# A nanobody against a Nocardia acyl carrier protein

The most distinctive residue of this site was the serine of an Asp-Ser-Leu motif, where acyl carrier proteins typically bear their phosphopantetheine arm. Around it the target, an acyl carrier protein from Nocardia, presented helices and loops rich in carboxylates and aliphatic side chains.

Target sequence: MMREDVTVLDKAREILILVLDVNDAEVGSHSSFRDDLKMDSLEKIEFIARAERSFGRTLDLYQVAEADTLAELVPLLRDAR

Starting nanobody (VHH) sequence: QVQLVESGGGLVQPRGSLRLSCAASGFTSSINKMSWYRQAPGKEREMVSTIRIKSGTANYSDSVKGRFTISRDNAKNTVYLHMNSLKPEDTAVYYCNALLKDSSPWGQGTQVTVSS

A model of the two together, with the target as the first chain:
């Protein structure tokens, strides 16, 4: 994993922890936001809003909304730069 | 095992206010999130507001944002929905839901009616 991917992963993880009240240990790269972390539709809207503010306006919000794991998110967030 | 009891529903005029309560009992320390849903006749049950118990982070649907506030009183194991600027379209049965690790119990519901 490249250093940029670690930074992106860490930022995305912090957003999940803030939105979902989960522990660091509960969030693996392949943890399902919906099924494992129990993210609901209102929390998803908040997550997308925070991701937009953190990673910038070029973020593909539709693809981010479809992602269900950090592994799916990292390439989307990296490419938004 | 957790039981939820809603109260505070009733008949109210438009632009009025109402406070719903959801009292939790049982193993309440295991509750991660509490939510309010509502269901109007002929419509699907929809999420209105949710609150994460540890952080107090609250979220709202667009239809109620700015008018409703969810809050908690951890000492009483109770969550409130403060409803202001009520509209006829807010008429529904309001349900409380709690999220635990392995279950998601519901309350019985409380009727809110906003007269035209």
């Amino acid at each position: 994993m490249m250093r940029e991917d670690v930074t992106v992963l860490d930022k995305a993880r912090e957003i999940l922890i803030l939105v979902l009240d989960v522990n660091d240990a509960e969030v693996g790269s392949h943890s399902s936001f919906r099924d494992d972390l129990k993210m609901d539709s209102l929390e998803k809207i908040e997550f997308i809003a925070r991701a937009e503010r953190s990673f910038g306006r070029t973020l593909d919000l539709y693809q981010v909304a479809e992602a269900d794991t950090l592994a799916e998110l990292v390439p989307l967030l990296r490419d938004a730069r | 095992q957790v039981q939820l009891v809603e109260s505070g529903g009733g008949l109210v005029q438009p632009r009025g206010s109402l406070r719903l309560s959801c009292a939790a009992s049982g193993f309440t320390s295991s509750i991660n999130k509490m939510s309010w849903y509502r269901q109007a006749p002929g419509k699907e049950r929809e999420m209105v507001s949710t609150i994460r118990i540890k952080s107090g982070t609250a979220n709202y649907s667009d239809s109620v944002k700015g008018r409703f506030t969810i809050s908690r009183d951890n000492a009483k194991n109770t969550v409130y929905l403060h409803m202001n600027s009520l509209k006829p379209e807010d008429t529904a049965v309001y349900y409380c839901n709690a999220l635990l690790k392995d279950s998601s119990p519901w309350g019985q519901g409380t009727q809110v009616t906003v007269s035209s």

Numbering ran sequentially along each chain, without an antibody scheme. The nanobody's CDR2 met target Leu20, Asp21, Leu42 and Glu43, its CDR1 met Lys38, Asp40 and Glu43, and its CDR3 touched Lys38. Each candidate was made from the best design so far, called the parent sequence. All structures and binding effects came from computation rather than measurement.

## Candidate 1

The nanobody's mutations were lysine 33 to arginine and serine 55 to lysine. Lys33, in CDR1, had formed salt bridges with target Asp40 and Glu43 and bonded to the Lys38 backbone. Ser55, in CDR2, had hydrogen-bonded to target Asp21. The pair was predicted to reduce binding sharply. No reliable pose emerged to show why.

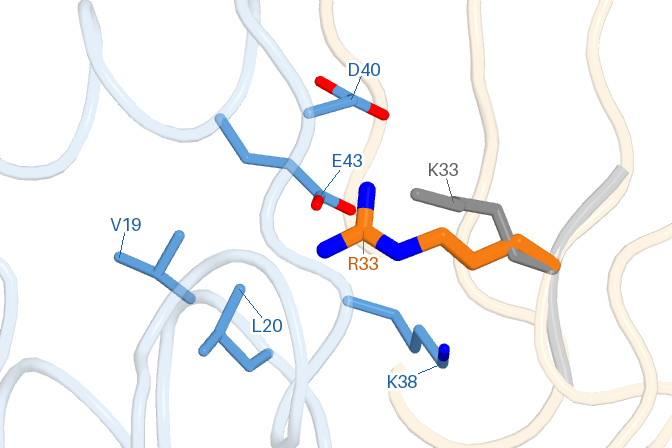
Lysine 33 (gray) to arginine (orange), overlaid on the parent pose, with target Lys38, Asp40 and Glu43 in blue. Only one of the repeated predictions is pictured each time, with dashes for its possible hydrogen bonds; some don't hold up in repeat predictions, and the text doesn't count them.

## Candidate 2

This candidate changed arginine 52 to leucine in CDR2 and leucine 99 to proline in CDR3. Arg52 had lain against target Leu20 and Asp21, bonded to the Leu20 backbone and paired with Glu43, while Leu99 had touched target Lys38. The computed verdict was unfavorable. The complex could not be placed with confidence, but leucine cannot supply arginine's salt bridge, a plausible cost.

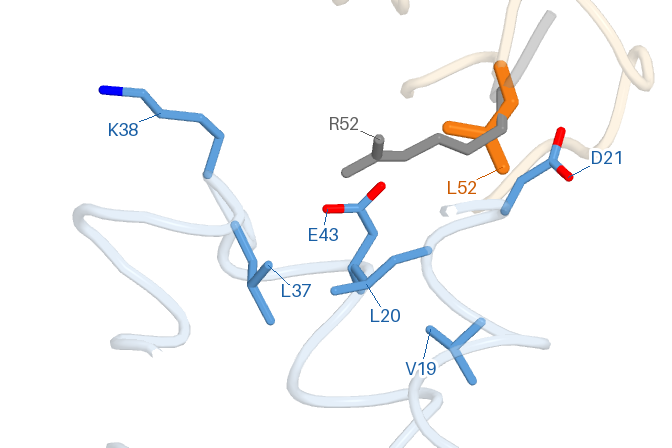
Arginine 52 to leucine, with target Leu20, Asp21 and Glu43.

## Candidate 3

Arginine 52 to isoleucine came with serine 55 to asparagine, altering nanobody partners of target Glu43 and Asp21, respectively. Incorporating both was expected to lower affinity greatly. The geometry remained unresolved, though removing a positive charge from an acidic site may again have contributed.

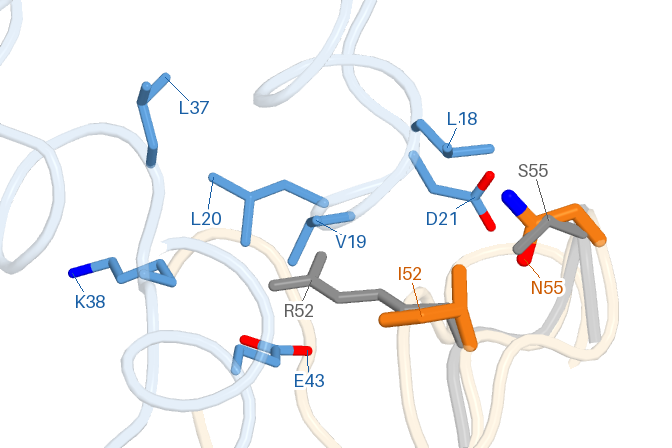
Arginine 52 to isoleucine and serine 55 to asparagine, overlaid on the parent pose near target Leu20, Asp21 and Glu43.

## Candidate 4

Lysine 33 to arginine and leucine 99 to phenylalanine enlarged the nanobody residues that had contacted target Lys38. The predicted effect was much weaker binding. Without a dependable model, neither mutation could be singled out.

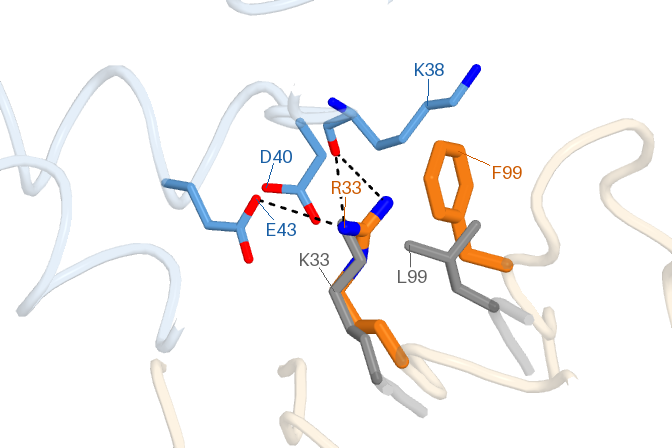
Lysine 33 to arginine and leucine 99 to phenylalanine, with target Lys38, Asp40 and Glu43.

## Candidate 5

CDR2 received arginine 52 to isoleucine, serine 55 to lysine and asparagine 59 to glutamine. The old residues had engaged target Glu43, Asp21 and Leu42, respectively. The prediction was a steep loss of binding. No convincing pose was found, and the missing arginine was only a suspected cause.

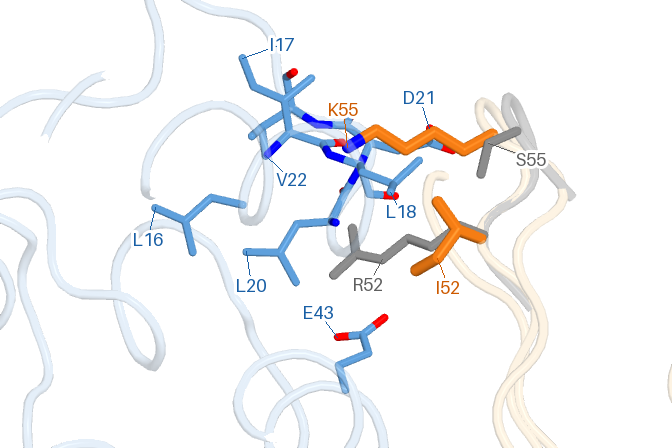
Arginine 52 to isoleucine and serine 55 to lysine, overlaid on the parent pose near target Leu20, Asp21 and Glu43.

## Candidate 6

This nanobody combined lysine 33 to arginine, threonine 50 to asparagine and lysine 54 to proline. Lys33 had paired with target Asp40 and Glu43, Thr50 had rested against Leu42, and the Lys54 backbone had bonded to Asp21. The modelled verdict was strongly unfavorable. The arrangement was uncertain, but proline lacks an amide hydrogen and restricts the backbone, so it may have disturbed the loop beside Asp21.

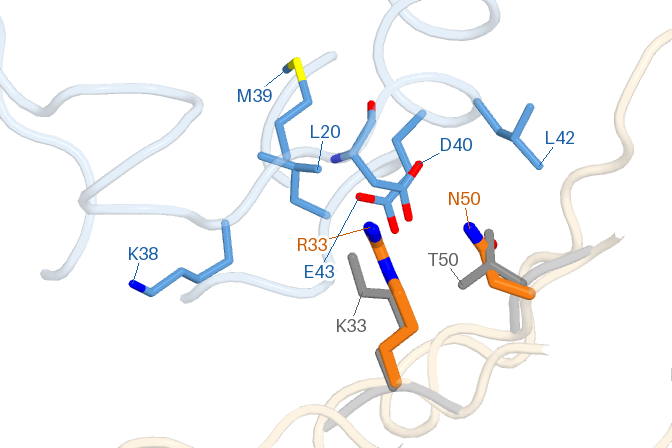
Lysine 33 to arginine and threonine 50 to asparagine, overlaid on the parent pose near target Asp40, Leu42 and Glu43.

## Candidate 7

The nanobody's mutations were asparagine 32 to lysine, serine 55 to lysine and threonine 57 to lysine. Asn32, in CDR1, had made no lasting contact, Ser55 had bonded to target Asp21, and Thr57, in CDR2, had grazed target Leu18. Incorporating them was predicted to boost affinity, and this became the parent sequence.

Lys57 lay along target Val19 and Asp21 and formed a salt bridge with Glu46. Lys55 leaned on Asp21 and kept the backbone bond, while Lys32 found no steady partner. Nanobody Arg52, Lys54 and Asn59 gained hydrogen bonds to the target's Leu37 backbone, Asn23 and Glu46, respectively. Lysine's hydrocarbon stem and charged tip probably suited this mixed aliphatic and acidic surface, although no mutation was tested alone.

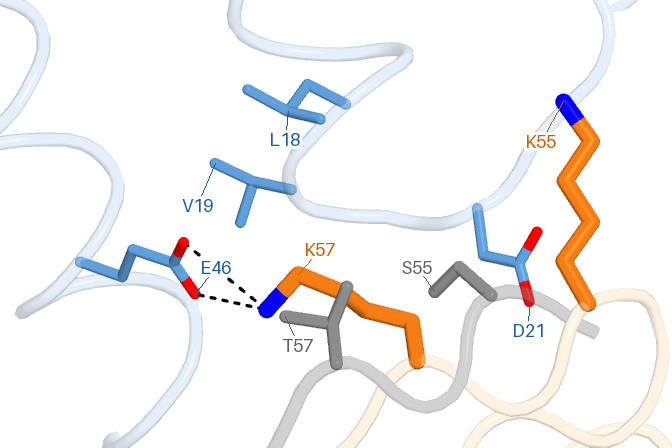
Threonine 57 to lysine and serine 55 to lysine, with target Leu18, Val19, Asp21 and Glu46.

## Candidate 8

Arginine 52 to serine was paired with lysine 54 to arginine. Nanobody Arg52 had held target Glu43 and the Leu37 and Lys38 backbones, and Lys54 had touched target Asp21 and bonded to Asn23. Binding was expected to become far weaker. No trustworthy structure resulted, but serine was probably too short to span the arginine's partners.

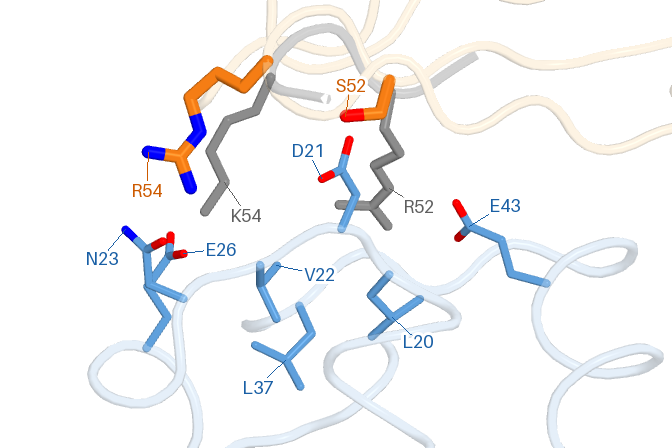
Arginine 52 to serine and lysine 54 to arginine, overlaid on the parent pose near target Asp21, Asn23, Leu37 and Glu43.

## Candidate 9

The nanobody took lysine 55 to aspartate, lysine 57 to leucine and leucine 99 to phenylalanine, at positions that had contacted target Asp21, Glu46 and Lys38, respectively. The prediction called for greatly reduced binding. Although the pose was unsettled, repulsion from Asp21 and loss of the Glu46 salt bridge were reasonable explanations.

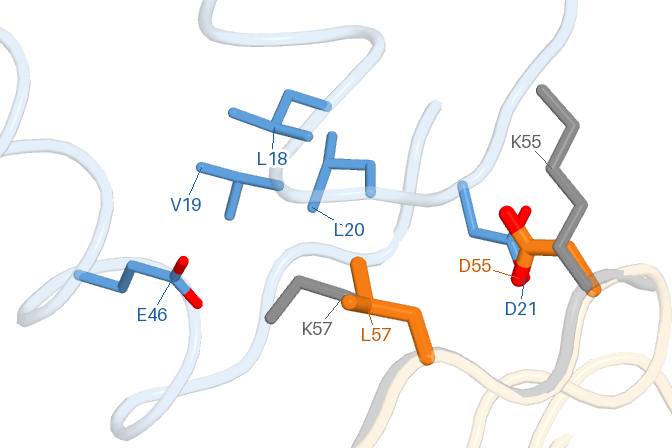
Lysine 57 to leucine and lysine 55 to aspartate, overlaid on the parent pose near target Val19, Asp21 and Glu46.

## Candidate 10

Lysine 33 to arginine accompanied two reversions, lysine 55 to serine and lysine 57 to threonine. Nanobody Lys33 had bridged target Asp40 and Glu43, Lys55 had met Asp21, and Lys57 had reached Glu46. The computed verdict was heavily unfavorable.

Arg33 preserved the salt bridges and Ser55 bonded to Asp21, but Thr57 only brushed target Leu18 and Val19. The Glu46 salt bridge vanished, as did the hydrogen bonds from nanobody Lys54 to Asn23 and Asn59 to Glu46. The reversions therefore seemed the likelier cause.

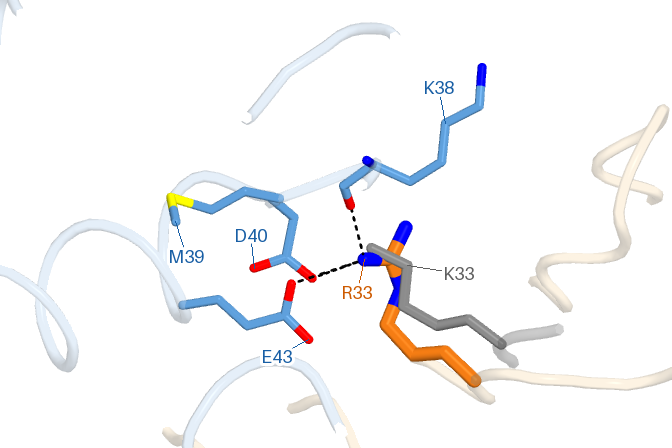
Lysine 33 to arginine, with target Lys38, Met39, Asp40 and Glu43.

## Candidate 11

Lysine 54 to phenylalanine and leucine 99 to proline came next. Nanobody Lys54 had contacted target Asp21 and Asn23, and Leu99 had rested on target Lys38. Introducing them was predicted to cut affinity severely. No well-defined interface was available to explain the loss.

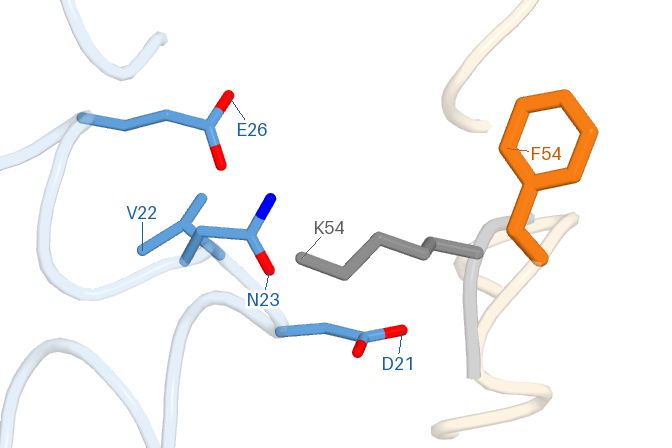
Lysine 54 to phenylalanine, overlaid on the parent pose near target Asp21, Val22, Asn23 and Glu26.

## Candidate 12

CDR2 received arginine 52 to isoleucine and glycine 56 to leucine. Arg52 had linked target Glu43 with nearby backbone, whereas Gly56 had scarcely met target Asp21. The expected effect was much weaker binding. The placement was unreliable, but besides the lost salt bridge, replacing a flexible glycine may have strained the loop.

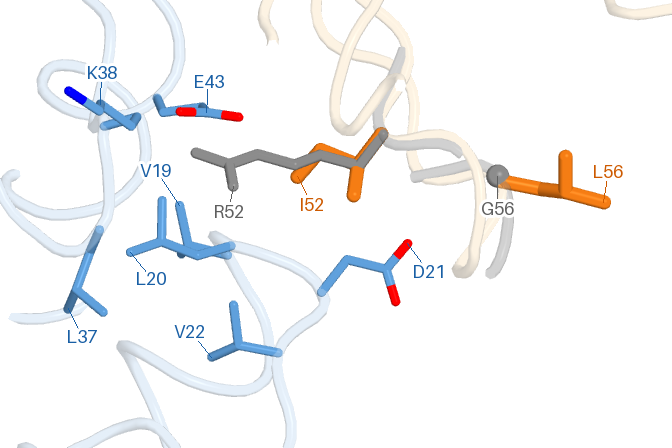
Arginine 52 to isoleucine and glycine 56 to leucine, overlaid on the parent pose near target Asp21, Leu37 and Glu43.

## Candidate 13

Threonine 50 to asparagine was combined with lysine 54 to leucine. Nanobody Thr50 had only skimmed target Asp40, Leu42 and Glu43, while Lys54 had touched target Asp21 and bonded to Asn23. The pair was predicted to enhance binding and entered the parent sequence.

Asn50 hydrogen-bonded to Asp40, and Leu54 settled against target Asp21 and Val22. Nanobody Lys57 gained a backbone bond to Asp21, although Asn59 lost its bond to target Glu46. An amide reaching a carboxylate, aliphatic contact with valine, or both could have outweighed the lost bonds.

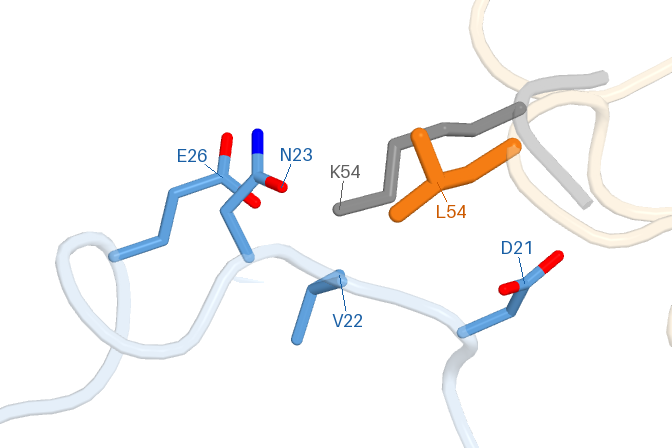
Lysine 54 to leucine, with target Asp21, Val22, Asn23 and Glu26.

## Candidate 14

The nanobody's mutations were asparagine 50 to alanine, arginine 52 to tyrosine and leucine 54 to tyrosine. Asn50 had bonded to target Asp40, Arg52 had held Glu43 and the Leu20, Leu37 and Lys38 backbones, and Leu54 had covered Asp21 and Val22. The modelled verdict was very unfavorable. No clear pose emerged, but alanine and tyrosine seemed unlikely to reproduce that polar network.

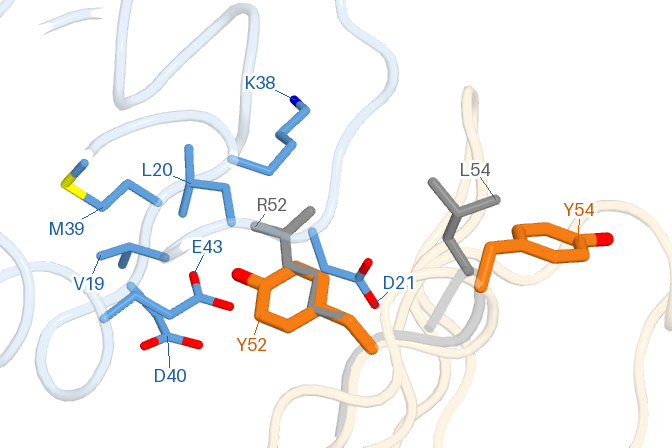
Arginine 52 to tyrosine and leucine 54 to tyrosine, overlaid on the parent pose near target Leu20, Asp21 and Glu43.

## Candidate 15

Lysine 33 to arginine came with isoleucine 53 to serine. Nanobody Lys33 had engaged target Asp40, Glu43 and the Lys38 backbone, while Ile53, in CDR2, had lightly touched target Asp21. Incorporating both was expected to raise affinity, and they were carried forward.

Arg33 kept the lysine's interactions and also lay against Asp40. Ser53 remained marginal, but neighboring Leu54 gained a backbone bond to Asp21 and contact with target Asn23. Because Arg33 had also appeared in unfavorable candidates, any benefit probably depended on its surroundings, perhaps a CDR2 loop eased by the smaller serine.

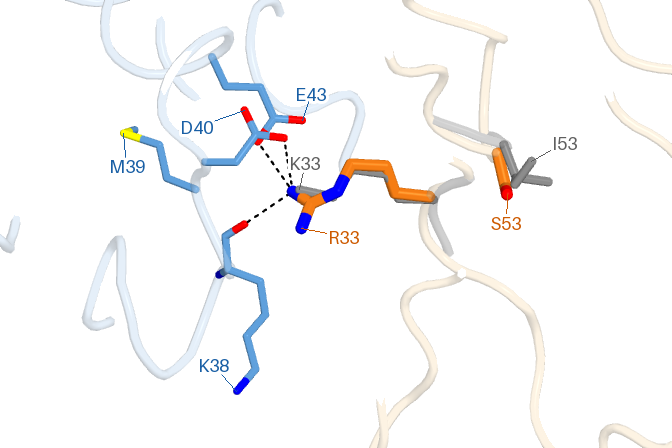
Lysine 33 to arginine and isoleucine 53 to serine, with target Lys38, Asp40 and Glu43.

## Candidate 16

CDR2 took asparagine 50 to arginine and lysine 55 to arginine, replacing partners of target Asp40 and Asp21, respectively. The predicted effect was far weaker binding.

Yet Arg50 formed salt bridges with target Asp40 and Glu43, and Arg55 with Asp21, while nanobody Arg33 lost only its packing against Asp40. These contacts did not readily explain the decline, though Arg50 may have crowded Arg33 at the same carboxylates.

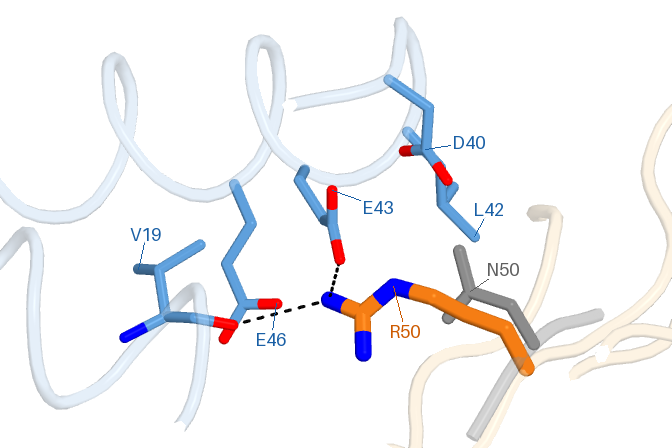
Asparagine 50 to arginine, with target Asp40, Leu42, Glu43 and Glu46.

## Candidate 17

This nanobody combined asparagine 50 to arginine, arginine 52 to leucine and lysine 55 to arginine. The old residues had engaged target Asp40, Glu43 with nearby backbone, and Asp21, respectively. The prediction was a large reduction in binding.

Arg50 paired with Asp40, Arg55 engaged Asp21 and the target's Val22 backbone, and nanobody Lys32 reached Glu43. However, Leu52 merely rested on Asp21, and nanobody Met47, Lys57 and Asn59 lost interactions with target Asp40, Asp21 and Leu42, respectively. The new salt bridges apparently could not offset these losses.

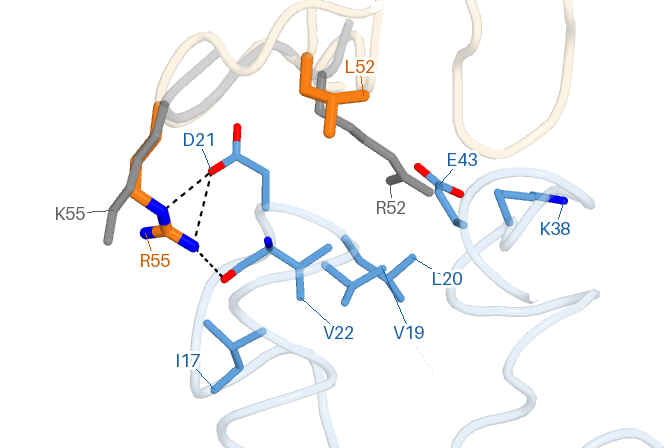
Arginine 52 to leucine and lysine 55 to arginine, with target Leu20, Asp21, Val22 and Glu43.

## The resulting design

Candidate 15 was the best overall, with predicted binding far better than at the start. It carried Lys32, Arg33, Asn50, Ser53, Leu54, Lys55 and Lys57, and its interface was modelled with moderate confidence.

Final sequence: QVQLVESGGGLVQPRGSLRLSCAASGFTSSIKRMSWYRQAPGKEREMVSNIRSLKGKANYSDSVKGRFTISRDNAKNTVYLHMNSLKPEDTAVYYCNALLKDSSPWGQGTQVTVSS

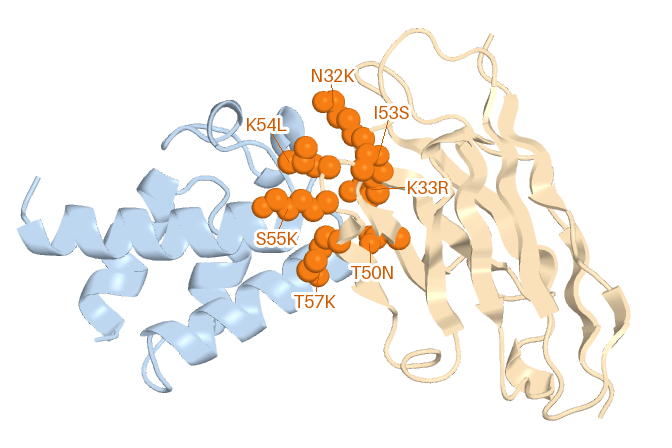
The whole final complex, with the target pale blue, the nanobody pale orange and side chains differing from the start as orange spheres.

## What the target wanted from a binder

The predictions favored long cationic side chains in particular places: nanobody Arg33 at target Asp40 and Glu43, Arg52 between Glu43 and the target backbone, and Lys57 at Glu46. They also favored a CDR2 loop whose backbone, from positions 54 to 57, hydrogen-bonded to target Asp21, along with an aliphatic residue at 54 and a neutral amide at 50. Framework Met47, Asn59 and Leu99 completed the nanobody's interface by packing against target Asp40, Leu42 and Lys38.

The predictions disfavored every candidate that replaced Arg52 or Leu99, as well as those that gave up Lys55 and Lys57, put a ring at 54 or leucine at 56, or placed arginines at 50 and 55. Mutations always came in groups, so these preferences remained inferences. Even on this acidic surface, extra salt bridges did not guarantee better predicted binding, and added charge appeared useful only where it fitted the existing network.